Biochemist: The target is Killer protein from Alphaproteobacteria: MLLHSRIRHKGLKRLVAKGDQRGLNSGWVPRIKRILNALDVAVSPMELDMPGWRLHELKGERAGTFSVRVTGNWRVTFRWDDEGPYDVHLEDYHGS

The starting design is a 65-residue minibinder: QSQEKIAALAHLLERFEEALEKLKETGDPERIEKLFQVYIENFIEYLQEEDDDDDDDDDDEEEEQ

The two are predicted to dock like this:
Amino acid sequence: MLLHSRIRHKGLKRLVAKGDQRGLNSGWVPRIKRILNALDVAVSPMELDMPGWRLHELKGERAGTFSVRVTGNWRVTFRWDDEGPYDVHLEDYHGS
Amino acid sequence: QSQEKIAALAHLLERFEEALEKLKETGDPERIEKLFQVYIENFIEYLQEEDDDDDDDDDDEEEEQ
């Protein structure tokens, strides 16, 4: 189960806690919801390996963090412990 | 092409089967129901998407693919 307390990004936290999509691009919301719902039922990171989501583990100092694609350079990132996904964030990995 | 869609759907079914086996061990019917919803919605999303071609979003300091 994905609790809003395990989410870092405030826009994602609001979406999970209250269904409130303010602060998120409205075109991204359907994909973001699908990612969050998948995180809610997954028992391992491998379950996020969906067509078009480009699941992968980051390297270097971010080892242990997983990434799936929302659109363009935007990613939902998350870590995983024995309680499931945590530190769930939405970020532009290019840094533009 | 139809071949690519068939391969993607087979991949989704494989992921669904693996996920279902793990959730069946918990015996939680509500979570199993949600698992079905997740996979059905992702299946529909995939069928409705055209090419989402941003596969060259490489960053010199990030992973690419």

How does it sit?

Structural biologist: All structures and binding outcomes here come from computation, not measurement. The binder's first two helices lie across the target's V41, V43, M50 and P51. Binder R15 and K34 pair with target D49 and D40, while an acidic tail reaches toward target R75 and Y93.

Biochemist: The first trial is K34Y/Y39H/D58W. How does its predicted affinity compare with the start, our baseline?

Structural biologist: It falls far short. In helix 2, K34 loses its charge and Y39, which rested against target M50, becomes smaller and more polar. The tail's D58 had no lasting contact. The variant cannot be placed reliably, so its contacts cannot explain the drop.

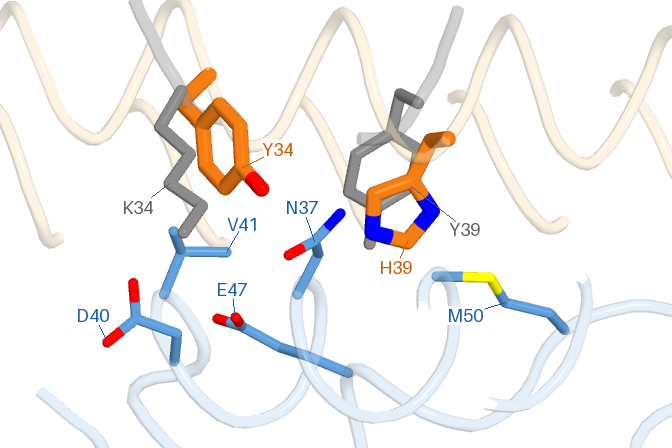
K34Y and Y39H near target N37, D40, V41 and M50, with old side chains gray, new ones orange and target residues blue. Dashes in these pictures mark polar contacts in a single prediction; some don't hold up in repeat predictions, and the text doesn't count them.

Biochemist: True or false: R31Q/E62Q/E63D would boost predicted affinity.

Structural biologist: False; it stays about level. Binder R31, in helix 2, gives up a hydrogen bond to the backbone of target D40, though glutamine still brushes that area. Both new tail residues only graze target Y93. The baseline stays.

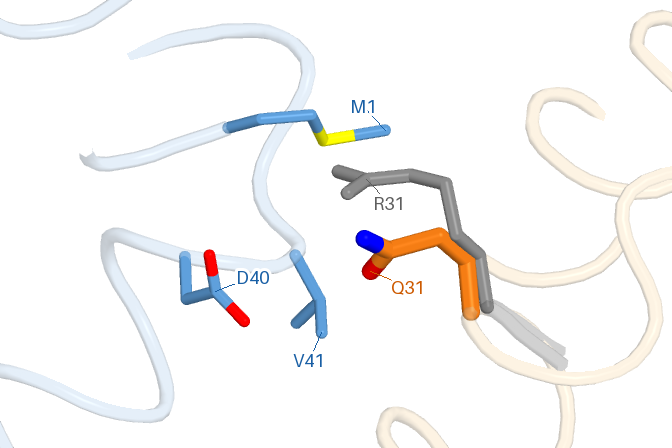
R31Q beside target M1, D40 and V41.

Biochemist: Where does R15E/K22E/E62Y stand in predicted binding?

Structural biologist: Behind the baseline. In helix 1, position 15 loses its salt bridge to target D49 and position 22 leaves target V43. The tail's position 62 leaves target Y93, and the pose shifts. Putting glutamates near the target's acidic E47 and D49 plausibly causes repulsion.

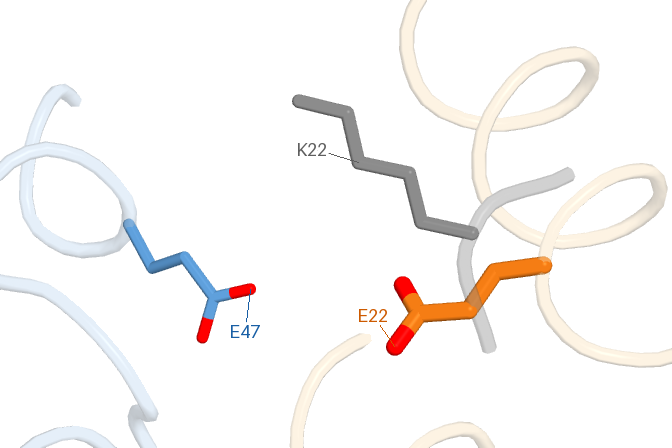
K22E and target E47, with the old binder superposed on the new pose.

Biochemist: True or false: R15L/F36P is predicted to bind less tightly.

Structural biologist: False; it is predicted to bind more tightly and becomes the baseline. Leucine trades the salt bridge to target D49 for nonpolar contact with target M50. Binder L23 also reaches target V43, and binder R31 pairs with target D40. Position 36, in helix 2, has no stable contact either way, though proline could act through helix shape, so the credit remains unassigned.

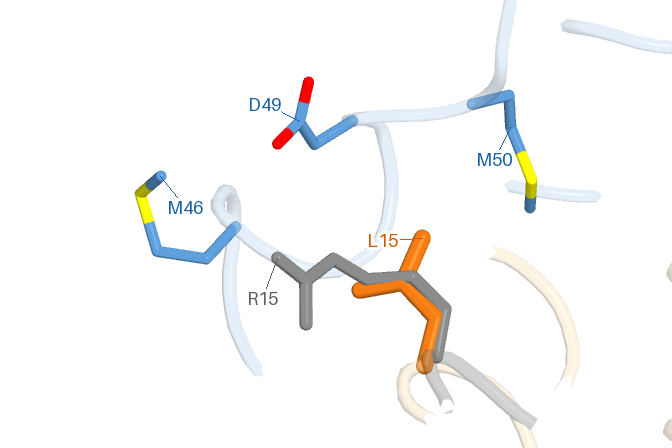
R15L among target M46, D49 and M50.

Biochemist: Classify the predicted effect of K34I/D54E: affinity-enhancing, affinity-reducing or neutral?

Structural biologist: Affinity-reducing. Isoleucine keeps contact with target V41 but loses target N37 and the salt bridge to D40. The loop's position 54 loses only glancing contacts. Both K34 replacements so far appear in losing variants, suggesting that its long, positive side chain matters.

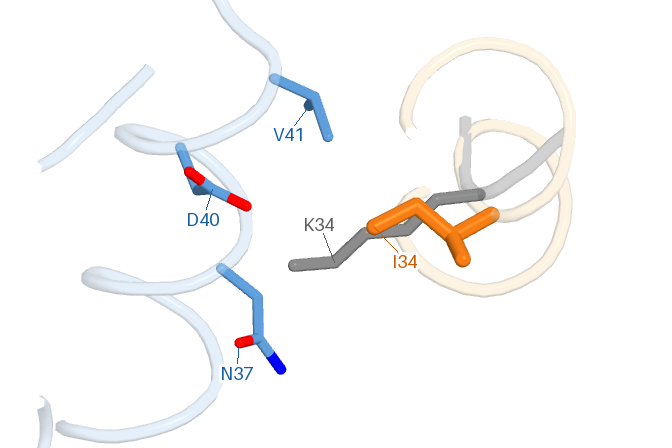
K34I beside target N37, D40 and V41.

Biochemist: Is R31I/E61Q likely to hurt the interaction?

Structural biologist: Yes, the prediction is far worse. Binder R31 touched target M1 and V41 and held D40 by a hydrogen bond and salt bridge; isoleucine retains only V41. The tail's Q61 settles against target Y93. Since glutamine was tolerated at 31 earlier, I suspect that site prefers a long polar side chain, charged or not.

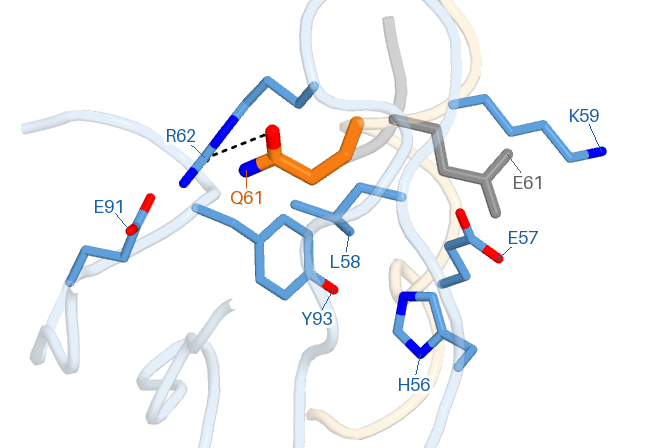
E61Q with target H56, L58, K59 and Y93.

Biochemist: How does T26I/Y39A compare in predicted affinity?

Structural biologist: It falls short of the baseline. Isoleucine in helix 1 makes fuller contact with target V43, but alanine cannot reach target M50 as tyrosine did. Uncovering that methionine probably outweighs the gain, although neighboring contacts also rearrange.

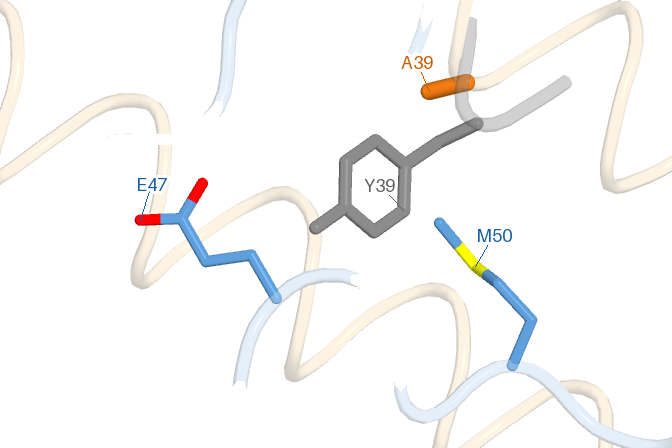
Y39A near target E47 and M50.

Biochemist: True or false: D57G/D59Y would raise predicted affinity.

Structural biologist: False; it hardly moves, and the baseline stands. Both tail positions exchange contact with target Y93, already faint for D57, for a light touch on target H94. Neither aspartate seems essential.

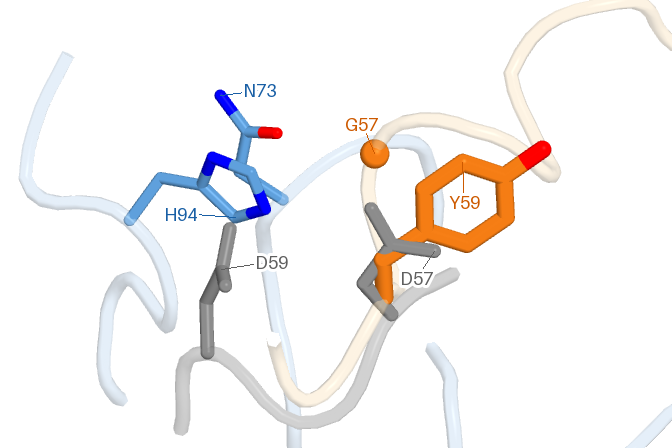
D59Y and D57G near target N73 and H94, with the old binder overlaid on the new pose.

Biochemist: Where do the predictions put A8G/N42I/F43A?

Structural biologist: Ahead, so it becomes the baseline. In helix 2, asparagine 42 touched target W53, while isoleucine meets both W53 and M50. A nonpolar side chain suits those greasy neighbors and is the likeliest explanation, though it is not tested alone. Glycine in helix 1 loosens contact with target P51, and position 43 stays off the interface.

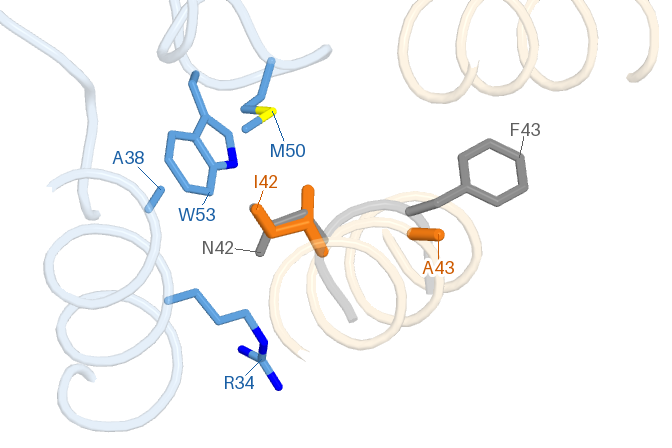
N42I and F43A with target R34, A38, M50 and W53.

Biochemist: True or false: E41D/D56A/E64D weakens predicted binding.

Structural biologist: False; it is roughly equal, leaving the baseline in place. Binder position 41 keeps its backbone hydrogen bond to target R34, which needs no particular side chain. Loop position 56 has no firm contact before or after, and the shorter tail residue 64 leaves target R62 and just grazes K59.

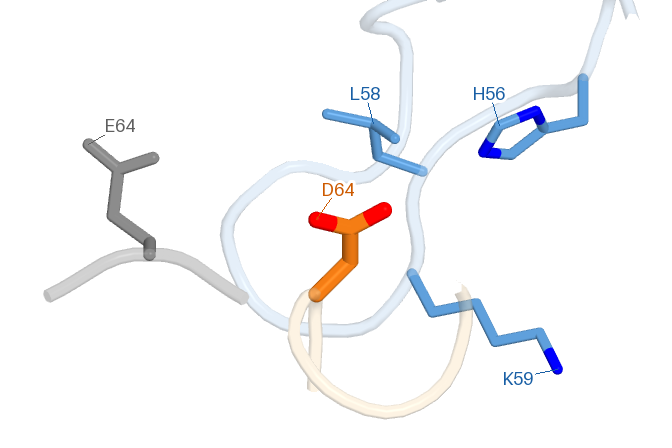
E64D near target H56, L58 and K59, with the old binder superposed on the new pose.

Biochemist: How would you classify the predicted effect of T26M/E41D/Y46H?

Structural biologist: Affinity-enhancing, and it is the new baseline. Methionine lies against target V43, which threonine only skimmed, plausibly extending the nonpolar interface. Histidine, in helix 2, preserves tyrosine's contact with target P51, while D41 now only brushes target R34. Binder K22 also pairs with target E47, and binder R31 moves its hydrogen bond to the backbone of target A42. No single substitution can claim the gain.

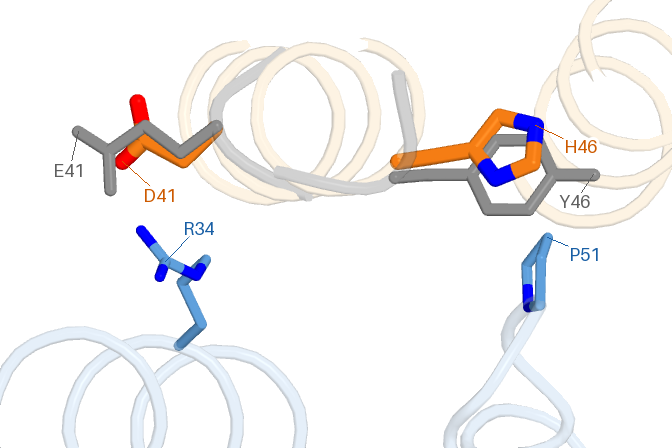
E41D and Y46H with target R34 and P51.

Biochemist: Is D41L/D56Y/D60V expected to hurt?

Structural biologist: No, binding probably stays the same, as does the baseline. Position 41 regains the backbone hydrogen bond to target R34. In this baseline D56 forms salt bridges with target R54 and R69, and D60 with target R75. All are lost, though tyrosine still leans on R69. Such probably exposed charge pairs may contribute little, because water competes for them.

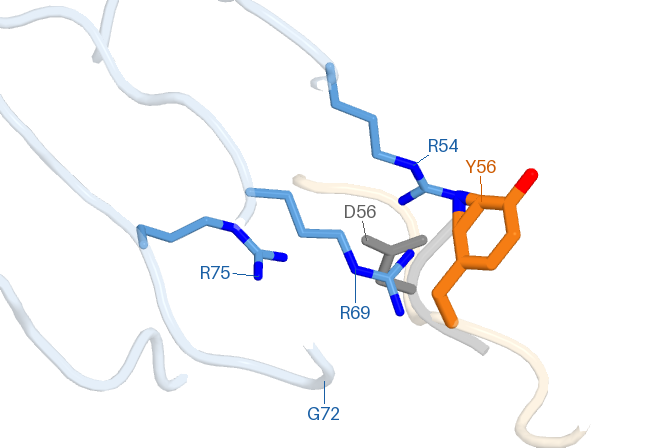
D56Y among target R54, R69 and R75.

Biochemist: How does A19G/I44V/D56A compare in predicted affinity?

Structural biologist: It matches the baseline closely and is not kept. Position 19 in helix 1 still only skims target E47, and position 44 in helix 2 stays clear of the target. Alanine loses D56's contacts, and binder D60 releases target R75, again suggesting that those salt bridges are dispensable.

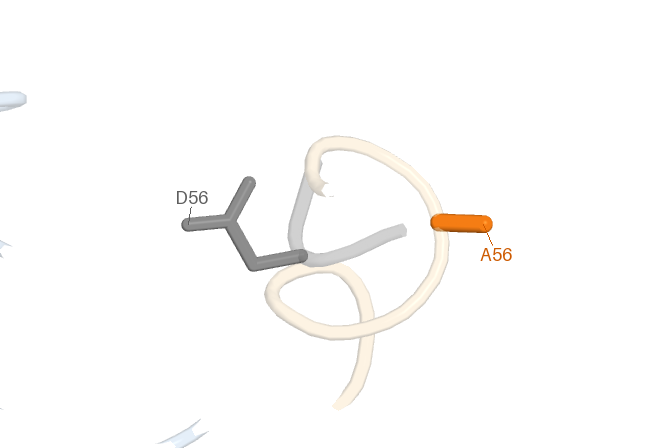
D56A, with the old binder overlaid on the new pose and no target residue near enough to draw.

Biochemist: True or false: D54E/D57T would improve predicted affinity.

Structural biologist: False; it stays level, so the baseline holds. Binder position 54 has no stable partner either way, and threonine drops D57's salt bridge to target R54. The pose shifts and other tail contacts disappear at little apparent cost.

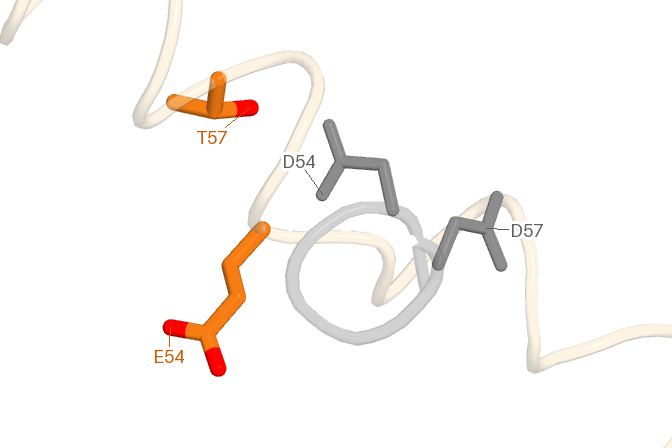
D57T and D54E, with the old binder superposed on the new pose and no target residue within drawing range.

Biochemist: Where does E30L/D56E/D60F stand in predicted binding?

Structural biologist: Level with the baseline, which remains. Leucine in helix 2 loses a faint contact with target M1, and E56 does not keep aspartate's arginine partners. Phenylalanine exchanges the salt bridge to target R75 for contact with target Y93 and H94, with no net benefit.

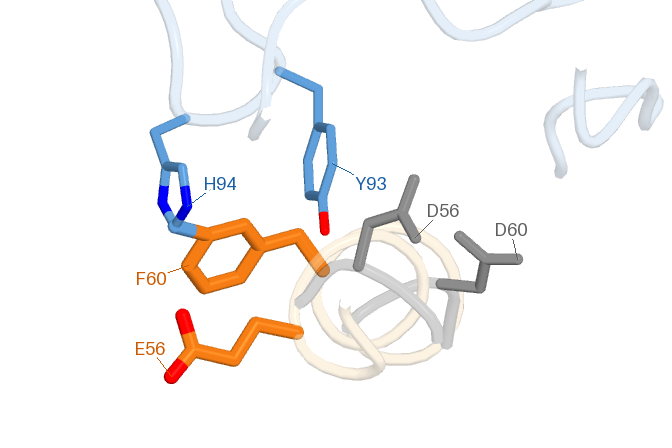
D60F and D56E with target Y93 and H94, the old binder overlaid on the new pose.

Biochemist: True or false: L15K/D53Q/D57W is predicted to bind less tightly.

Structural biologist: False; it is about equal and is not adopted. Lysine leaves target M50 but lies against D49 and hydrogen-bonds to the backbone of M46, which may compensate. Binder positions 53 and 57 lose their salt bridges to target R69 and R54. Position 15 apparently need not be nonpolar.

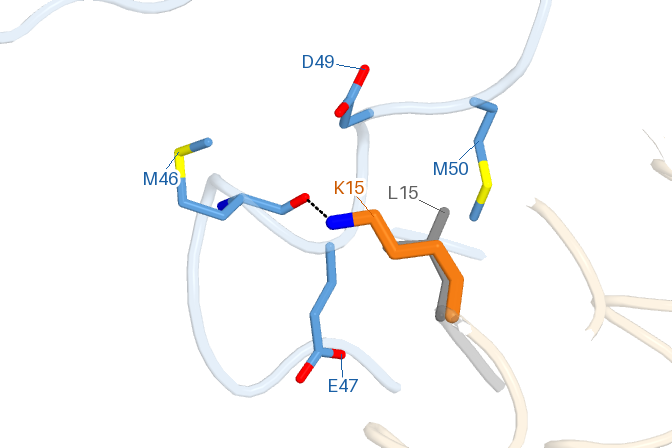
L15K among target M46, E47, D49 and M50.

Biochemist: Which design comes out best overall?

Structural biologist: The one combining R15L/F36P, A8G/N42I/F43A and T26M/E41D/Y46H. It has a confidently modelled interface and is predicted to bind far better than the start.

Its sequence is: QSQEKIAGLAHLLELFEEALEKLKEMGDPERIEKLPQVYIDIAIEHLQEEDDDDDDDDDDEEEEQ

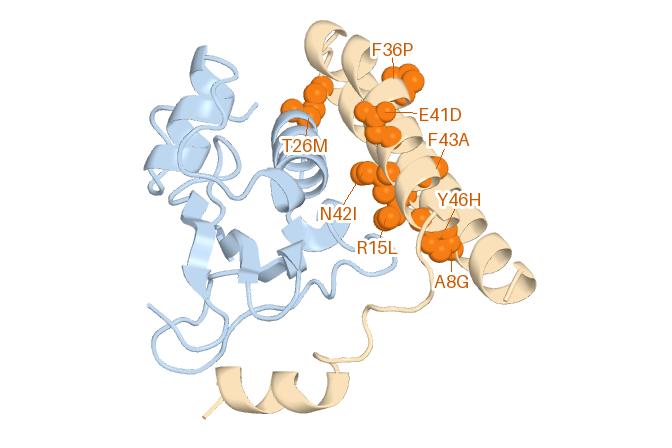
The final complex, with the target pale blue, the binder pale orange and side chains that differ from the start as orange spheres.

Biochemist: What does this target want from a binder?

Structural biologist: The predictions favor nonpolar coverage from the first two helices. Binder L15, Y39 and I42 cover target M50, with I42 also reaching W53. Binder L23 and M26 meet target V43, L35 and V38 meet V41, and L12 and H46 meet P51.

Around that patch they favor complementary charges: binder K34 against target D40, K22 against E47, and E45 and E49 against the target's R31 and, for E45, R34. Binder position 31 seems to suit a long polar side chain, and 15 accepts leucine or lysine.

Since substitutions came in groups, the cautions are inferences: avoid acids at binder positions 15 and 22, isoleucine at 31, replacing K34, and shrinking Y39. The acidic loop and tail tolerate many changes, and their shifting contacts offer little predicted gain.